# Mutations at the interface of an antibody Fv with ribosomal protein bS16

The antibody Fv covers a mixed surface on small ribosomal subunit protein bS16: several strands, the loops beside them and part of a helix, with hydrophobic side chains lying among charged ones. All structures and outcomes here are computed by structure prediction, and no binding has been measured.

Target sequence: MAVRIRLRRMGAKKRPYYRLVVADSRVPRDGSYIEAIGSYDPMTEPAVIKVDVEKALLWLSRGAQPSDSARQVLEKAGVLEKYKSGTAAGSGEEGEQNGALAGAGAQDGGTN

Starting design: VH: QVQLQESGPGLVAPSQSLSITCTVSGFSLTDYGVNWVRQPPGKGLEWLGMIADVGIINYNSALKSRLSISKDNSKSQVFLKMNSLHTDDTARYYCARQRGRSLLYWGQGTTLTVSS VL: DIVLTQSPASLSASVGETVTITCRASGNIDGHLAWYQQKQGKSPQLLVYSASKLEDGVPSRFSGSGSGTQYSLKINSLQPEDFGSYYCQHMDIETLTFGGGTKLEIK

Predicted complex (target, then binder):
């Protein structure tokens, strides 16, 4: 429970977007973070989501807990589905899992 | 085909609470943010707040203590709640879908009158 | 937070005239400005985004310009359907702000 994945607002007016970060849960939301693993820009058309899939899967396997909005970012990027498939291989039913590495094929398609 | 439609109570007494529902069609709430805007009679537009496609919520800071925005993605509904109403809250209330940094699609609005 | 100051607050003009409405931002908004038209009793409609880009279906007699803190909407050769209210708008990551509006009335 010490590590979270969350959206951090970028402060500069030139780049008004969110960074998807891994941070210690004891650190304030605008404090330091361990690693950036993606970005979310809600002010483009369409909104832009970029996620380093390999890093995201690694941190999820280490038990990092996404916030509600970070979870939706990870879901839209296909990360959560890939994580569940990697942990439920060989089963026909949903499985609860807290850590298994899926075969990583980073699929960062760029949306512009 | 993109549509937004507001529905609300029409008339509410002072000190009561407002609930307005924005029902959307032609797009998914998981793909677009929705903004709430009001307009008092004969006056300009005032932004109230928004809920993003990924669920981030932002409020007009002057009204934040009285506002609550939420949504149900599966029902294609966005909700606006406002507490402690007073006569200055009389306005037409709109929901609008975000497109980039602007609001391309608007509902027709619903009128709220706050009167004893 | 950015404040948008629109001028004039009201304006009377005749069909065929050219008018200009201005919007001043309290700080640099880097061209991130939109213009809306609202006819009496109707919802606002987007005219211009990104300071100068016309939304699809908007007549070419409308044009937006400006940079930094100073922006304008110009309407060439006014038509009867152009009378109504006009609003500028800026959106930041956490806030959205409208100008105070300009009523454009037939003379």
């Amino acid at each position: 429970m010490a590590v979270r994945i969350r959206l951090r607002r970028m402060g500069a007016k030139k780049r008004p977007y969110y960074r998807l970060v891994v941070a210690d849960s004891r650190v304030p939301r605008d404090g330091s973070y361990i690693e950036a693993i993606g970005s979310y820009d809600p002010m483009t058309e369409p909104a832009v989501i970029k996620v380093d899939v390999e890093k995201a899967l690694l941190w999820l396997s280490r038990g990092a807990q996404p916030s509600d909005s970070a979870r939706q970012v990870l879901e839209k990027a296909g990360v959560l589905e890939k994580y569940k498939s990697g942990t439920a291989a060989g089963s026909g039913e949903e499985g609860e899992q807290n850590g298994a590495l899926a075969g990583a094929g980073a699929q960062d398609g760029g949306t512009n | 085909q993109v549509q937004l439609q507001e529905s609300g109570p029409g008339l509410v007494a002072p000190s009561q609470s407002l609930s307005i529902t924005c029902t959307v069609s032609g797009f998914s709430l998981t793909d677009y943010g929705v903004n709430w805007v009001r307009q008092p009679p004969g006056k300009g537009l005032e932004w109230l707040g928004m809920i993003a496609d990924v669920g981030i919520i932002n409020y007009n800071s002057a009204l934040k203590s009285r506002l609550s925005i939420s949504k149900d993605n599966s029902k294609s509904q966005v909700f606006l709640k406002m507490n402690s109403l007073h006569t200055d809250d009389t306005a037409r209330y709109y929901c609008a879908r975000q497109r980039g940094r602007s609001l391309l699609y608007w509902g027709q609005g619903t009128t709220l009158t706050v009167s004893s | 937070d950015i404040v948008l100051t629109q001028s004039p607050a009201s304006l009377s003009a005749s069909v065929g005239e050219t008018v200009t409405i201005t919007c001043r931002a309290s700080g640099n908004i880097d061209g991130h400005l939109a213009w809306y038209q609202q006819k009496q009793g109707k919802s606002p409609q987007l005219l211009v985004y990104s300071a100068s880009k016309l939304e699809d279906g908007v007549p070419s007699r409308f044009s937006g310009s400006g940079s930094g803190t100073q922006y304008s909407l110009k309407i060439n050769s006014l038509q009867p359907e152009d009378f109504g209210s006009y609003y500028c708008q800026h959106m930041d990551i956490e806030t959205l702000t409208f100008g105070g509006g300009t009523k454009l009335e037939i003379k």

Residues are numbered sequentially along each chain, not by an antibody scheme. At the start, CDR-H2 lies against target Tyr40 and the helix carrying Gln72, Val73 and Lys76. CDR-H3 meets the target loop at Met43 and Glu45, and CDR-L3 reaches Arg9 and Pro16 to Tyr18. Each step is made from, and compared with, the best design so far.

## Step 1: heavy-chain Thr30 to Asp

Heavy-chain Thr30, in CDR-H1, hydrogen-bonds through its backbone to target Lys76. With Asp here, the design is predicted to bind much worse. The variant cannot be placed reliably on the target, and the contacts do not explain why, since the original bond does not use the side chain.

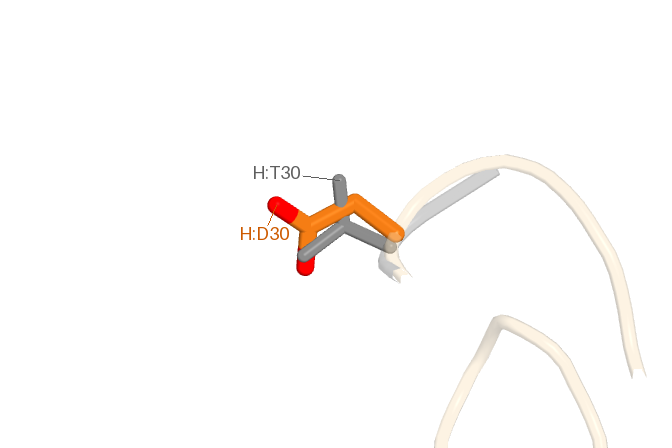
Heavy-chain Thr30 to Asp, overlaid on the earlier pose, with the old side chain gray and the new one orange; target residues, blue in these close-ups, are too distant to be drawn here. Throughout, dashed lines are the polar contacts of just the one model drawn; the text counts only contacts that most of the models share.

## Step 2: heavy-chain Arg99 to His and Arg101 to Val, light-chain Ile93 to Gln

In CDR-H3, Arg99 rests against target Glu45 and Arg101 against Met43. Light-chain Ile93 contacts target Arg9, Pro16, Tyr17 and Tyr18. The triple mutant is predicted to bind worse.

His99 and Val101 keep the same partners, and heavy-chain Gly100 gains a backbone hydrogen bond to Glu45. Gln93 hydrogen-bonds to Arg9 and the Tyr17 backbone but leaves Tyr18. The new bonds may not repay the lost hydrophobic contact and positive charge.

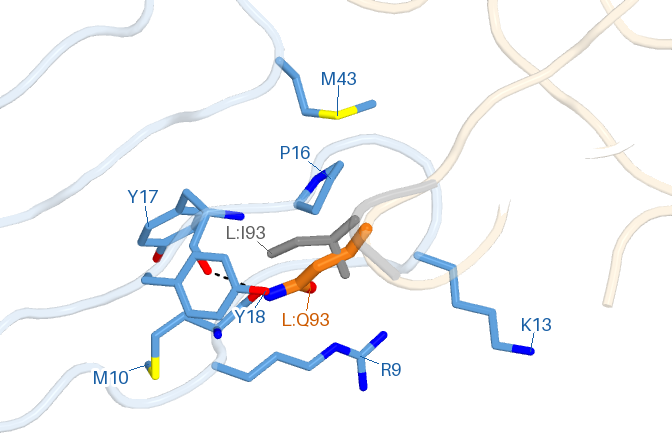
Light-chain Ile93 to Gln, with target Arg9, Pro16, Tyr17 and Tyr18.

## Step 3: heavy-chain Asp53 to Ser and Ile57 to Thr, light-chain Met91 to Tyr

Heavy-chain Asp53 lies against target Tyr40, hydrogen-bonds to it and forms a salt bridge with Lys76. Its CDR-H2 neighbor Ile57 has no consistent contact, while light-chain Met91 touches target Met43. Predicted binding is much worse.

Ser53 retains only the hydrogen bond, Tyr91 stays on Met43 and Thr57 remains unengaged. The Fv shifts: heavy-chain Asp31 takes over Lys76, heavy-chain Arg101 and light-chain Asp30 reach target Lys14, and light-chain Ile93 leaves Arg9. Losing Asp53 plausibly contributes, but is not isolated here.

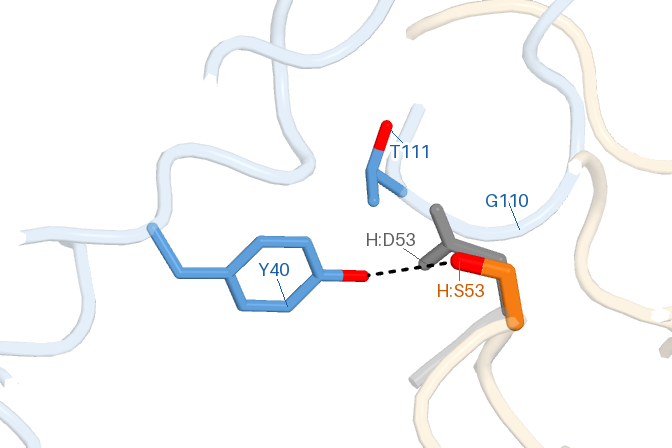
Heavy-chain Asp53 to Ser, with the old binder overlaid on the new pose, near target Tyr40, Gly110 and Thr111.

## Step 4: heavy-chain Gly100 to Leu

Heavy-chain Gly100, in CDR-H3, only grazes the target loop from Pro42 to Glu45. The Leu variant is predicted to bind much worse, although Leu100 contacts Thr44 and Glu45 and light-chain Asp30 reaches Lys14. A greasy side chain may suit these polar partners poorly, or CDR-H3 may need the backbone freedom of glycine.

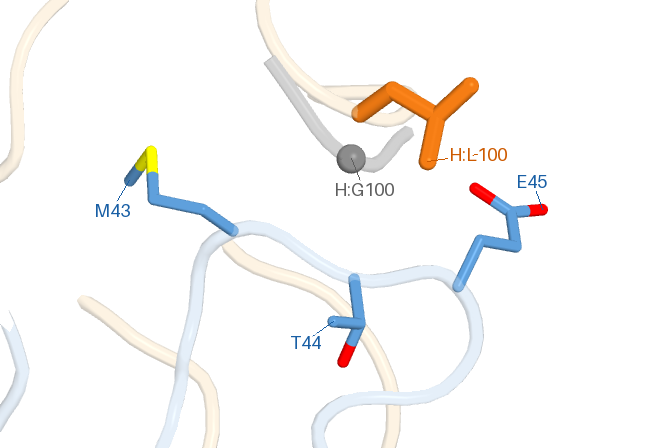
Heavy-chain Gly100 to Leu, beside target Met43, Thr44 and Glu45.

## Step 5: heavy-chain Val54 to Asn, Gln98 to Met and Gly100 to Val

Heavy-chain Val54 sits among target Tyr40, Gln72 and Val73, with a backbone hydrogen bond to Gln72. Gln98 and Gly100 brush the loop around target Pro42 and Met43. Together, the mutations are predicted to make binding much worse, and no dependable pose emerges. A polar Asn in a largely hydrophobic site and another loss of Gly100 are both possible causes.

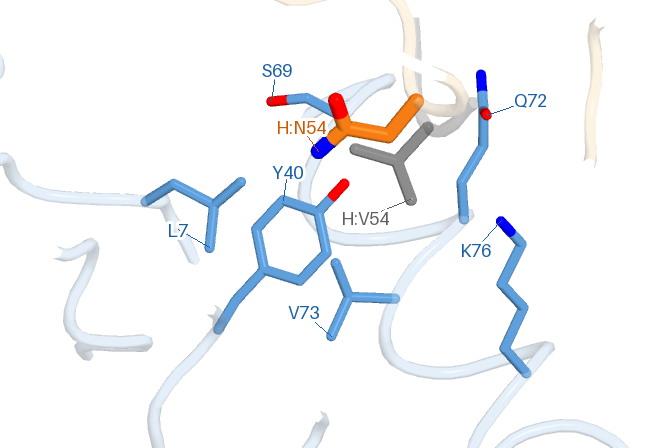
Heavy-chain Val54 to Asn, with target Tyr40, Gln72, Val73 and Lys76.

## Step 6: heavy-chain Asp53 to Pro

This step changes only heavy-chain Asp53, the partner of target Tyr40 and Lys76. The design is predicted to bind much worse. Pro53 merely skims Tyr40 and Gln72, and Lys76 pairs with heavy-chain Asp31 instead. Proline offers neither a charge nor a side-chain hydrogen bond, and may also strain CDR-H2.

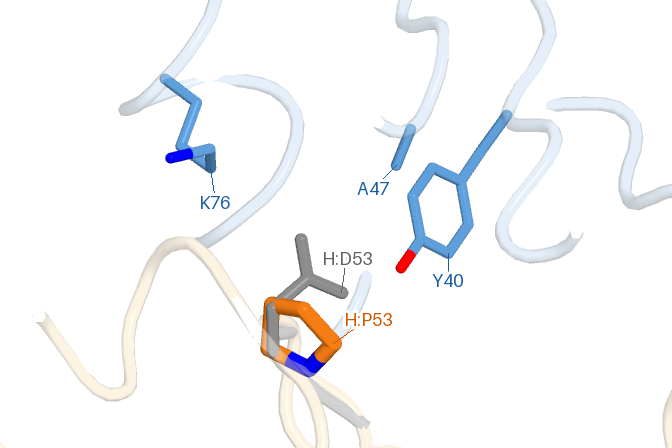
Heavy-chain Asp53 to Pro, near target Tyr40, Ala47 and Lys76.

## Step 7: heavy-chain Asp53 to Thr

A small hydroxyl-bearing residue now replaces the heavy-chain carboxylate between target Tyr40 and Lys76. Predicted binding is worse, though less severely than with Pro. Thr53 keeps the hydrogen bond to Tyr40 but loses the packing and the salt bridge, which again passes to heavy-chain Asp31. The comparison suggests that the hydrogen bond helps, and that Asp31 cannot stand in for a charge at position 53.

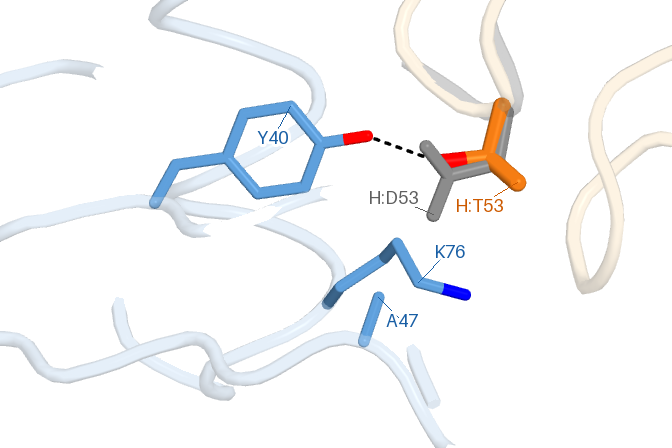
Heavy-chain Asp53 to Thr, near target Tyr40, Ala47 and Lys76.

## Step 8: heavy-chain Thr30 to Ser and Val54 to Phe, light-chain Ile93 to Phe

Heavy-chain Thr30 and Val54 contact the target helix, and light-chain Ile93 lies on the patch formed by Arg9 and Pro16 to Tyr18. This combination is predicted to bind much worse, with its position on the target left uncertain. Either aromatic ring may be too bulky for its site, and an effect of Ser30 cannot be excluded.

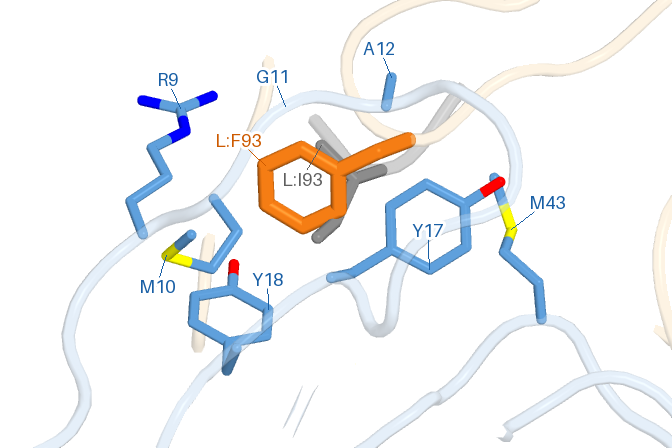
Light-chain Ile93 to Phe, with target Arg9, Tyr17, Tyr18 and Met43.

## Step 9: heavy-chain Ala52 to Leu

Heavy-chain Ala52, in CDR-H2, makes only glancing contact with target Tyr40. With Leu, the design is predicted to bind better and becomes the best design so far. The longer side chain reaches target Pro42, probably filling space that alanine leaves empty and covering the nonpolar proline ring. Leu52 is carried forward.

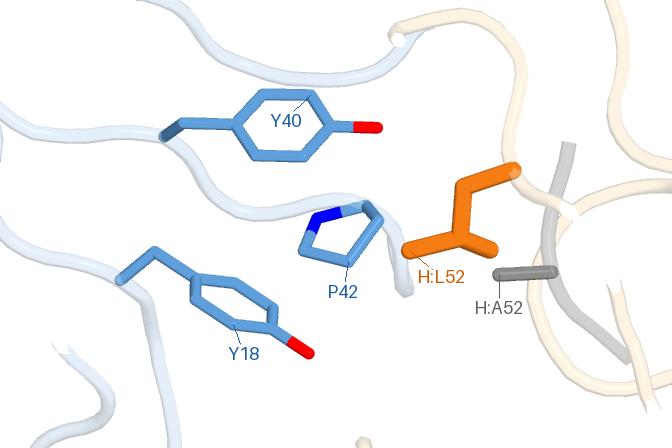
Heavy-chain Ala52 to Leu, with target Tyr18, Tyr40 and Pro42.

## Step 10: heavy-chain Asp31 to Glu

Heavy-chain Asp31, in CDR-H1, lies just within reach of target Lys76. Predicted binding is essentially unchanged with Glu, and Asp31 is retained. The longer acid is just as marginal a contact, perhaps because Lys76 already has a partner in heavy-chain Asp53.

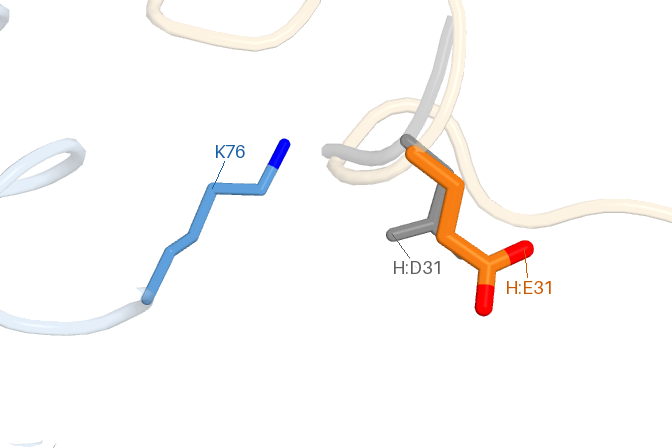
Heavy-chain Asp31 to Glu, near target Lys76.

## Step 11: heavy-chain Leu52 to Val, Asp53 to Trp and Gly55 to Leu

All three positions are in CDR-H2: Leu52 covers target Pro42, Asp53 links Tyr40 and Lys76, and Gly55 has no lasting contact. The variant is predicted to bind much worse and has no well-defined binding position. Loss of the Asp53 carboxylate fits the earlier steps, but shortening Leu52 or stiffening the loop at Gly55 could also matter.

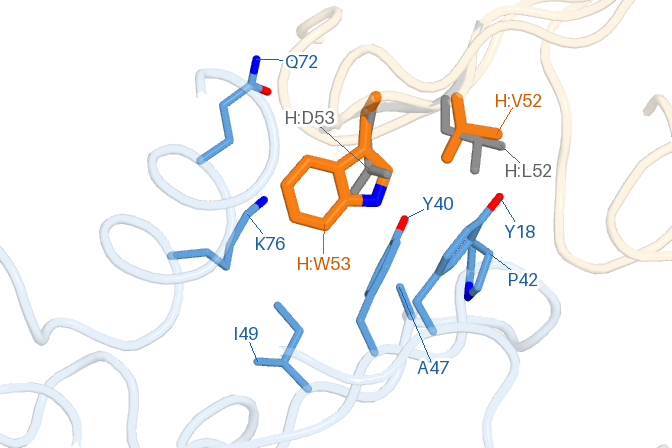
Heavy-chain Asp53 to Trp and Leu52 to Val, with target Tyr18, Tyr40, Pro42 and Lys76.

## Step 12: heavy-chain Tyr32 to Lys, light-chain Asp30 to Tyr and Ile93 to Leu

Heavy-chain Tyr32 grazes target Glu45, and light-chain Asp30, in CDR-L1, has no regular partner. Light-chain Ile93 at this stage contacts target Pro16, Tyr17, Tyr18 and Pro42. The resulting design is predicted to bind better, and all three mutations are carried forward.

Lys32 forms a salt bridge with Glu45. Tyr30 lies against target Lys13 and Lys14, whose long aliphatic stems can accommodate a ring, and Leu93 adds Arg9 and Met43 to its position's contacts. Heavy-chain Ile56 also reaches target Ser69, and light-chain Glu94 hydrogen-bonds to Tyr18. Charge pairing and broader packing may both help, but their shares cannot be separated.

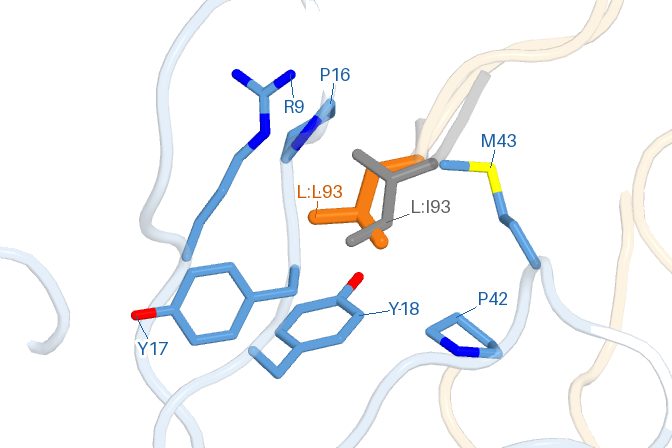
Light-chain Ile93 to Leu, with target Arg9, Pro16, Tyr17, Tyr18, Pro42 and Met43.

## Step 13: heavy-chain Val54 to Tyr

Heavy-chain Val54 is still nestled against target Tyr40, Gln72 and Val73. Tyr in its place is predicted to bind much worse.

Tyr54 extends to target Ile49 and Lys76 and makes a backbone hydrogen bond to Gln72. However, Lys76 loses heavy-chain Thr30 and Asp53 and turns to Asp31, while heavy-chain Ile56 leaves Ser69. The ring appears to win its contacts by disrupting those of its neighbors.

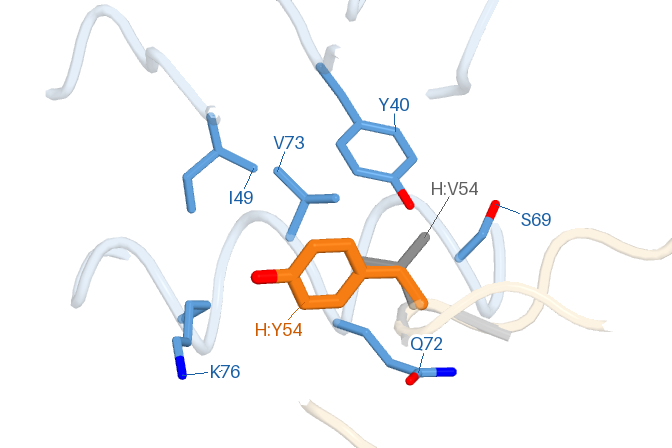
Heavy-chain Val54 to Tyr, with target Tyr40, Ile49, Gln72, Val73 and Lys76.

## Step 14: heavy-chain Ile51 to Glu and Arg101 to His, light-chain Asp92 to Gly

Heavy-chain Ile51 makes no steady contribution to the interface. Heavy-chain Arg101 rests on target Met43, which light-chain Asp92 touches lightly. The prediction is for much worse binding.

His101 stays on Met43 and hydrogen-bonds to the backbone of Gly110 in the target's tail, while Glu51 and Gly92 gain nothing. The pose moves, with heavy-chain Val54 making a backbone bond to Gln72 and Ile56 leaving Ser69. These contacts do not explain so large a drop; a charge at the normally buried position 51 might unsettle CDR-H2.

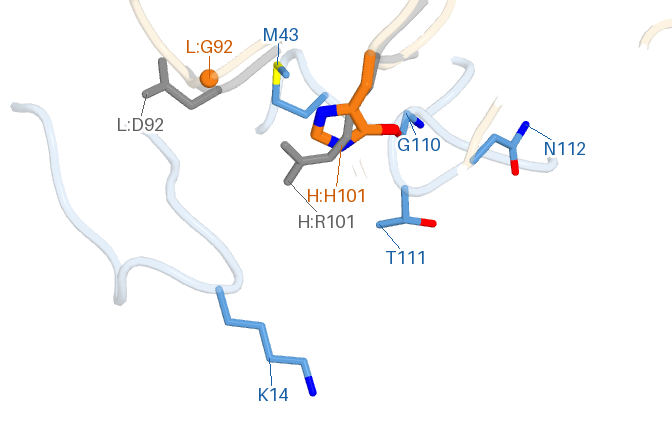
Heavy-chain Arg101 to His and light-chain Asp92 to Gly, with target Lys14, Met43 and Gly110.

## Step 15: heavy-chain Asp31 to Pro and Arg101 to Pro, light-chain Leu93 to Trp

Heavy-chain Asp31 lies near target Lys76, and Arg101 contacts Met43. Light-chain Leu93 spans the patch from target Arg9 and Tyr18 to Pro42 and Met43. This variant is predicted to bind much worse, and its placement is unreliable. The prolines may distort their loops, or Trp may overfill the site at position 93.

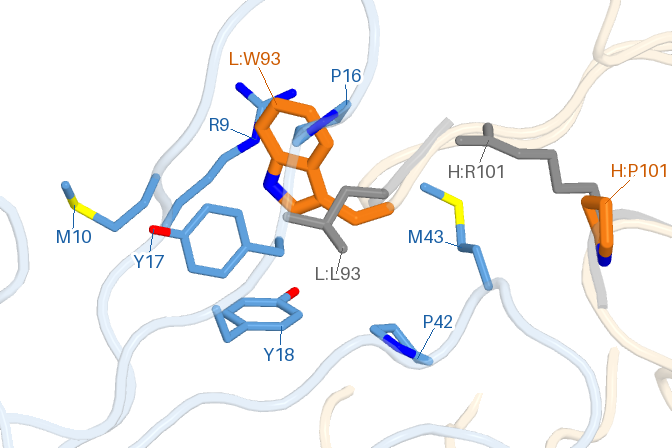
Light-chain Leu93 to Trp and heavy-chain Arg101 to Pro, overlaid on the earlier pose, with target Arg9, Tyr18, Pro42 and Met43.

## The final design

The best design overall comes from step 12 and carries heavy-chain Lys32 and Leu52 with light-chain Tyr30 and Leu93. It is predicted to bind much better than the start, and its interface is modelled with confidence.

Final design: VH: QVQLQESGPGLVAPSQSLSITCTVSGFSLTDKGVNWVRQPPGKGLEWLGMILDVGIINYNSALKSRLSISKDNSKSQVFLKMNSLHTDDTARYYCARQRGRSLLYWGQGTTLTVSS VL: DIVLTQSPASLSASVGETVTITCRASGNIYGHLAWYQQKQGKSPQLLVYSASKLEDGVPSRFSGSGSGTQYSLKINSLQPEDFGSYYCQHMDLETLTFGGGTKLEIK

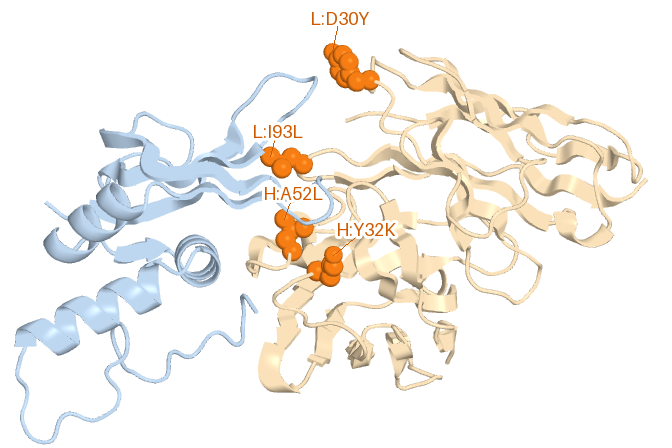
The final complex, with the target pale blue, the binder pale orange and the side chains that differ from the start as orange spheres.

## What the target wants from a binder

Around target Tyr40 and the helix, the predictions favor an acid at heavy-chain 53 that engages both Tyr40 and Lys76, a compact hydrophobic residue such as Val at 54, and Thr at 30. Heavy-chain Ile56, never varied, covers target Leu7, Tyr18, Tyr40 and Ser69.

At the target loop from Pro42 to Glu45, they favor Leu at heavy-chain 52 against Pro42 and Gly at 100. Heavy-chain Gln98 hydrogen-bonds to the Pro42 backbone, Arg99 meets Glu45, and Arg101 joins light-chain Met91 on Met43.

The predictions also favor, as a set, a positive charge at heavy-chain 32 facing target Glu45, an aromatic ring at light-chain 30 against Lys13 and Lys14, and an aliphatic Leu at light-chain 93. Light-chain Glu94, also never varied, supplies an acid for target Arg9.

The clearest changes to avoid are loss of the acid at heavy-chain 53, a large ring at 54, bulk at 100 and Asp at 30. Aromatic or polar residues at light-chain 93 and replacements for heavy-chain Arg101 also fare poorly, though only in combination with other mutations. Added contacts appear most useful where they fill unused space and leave the existing bonds to Tyr40 and Lys76 intact.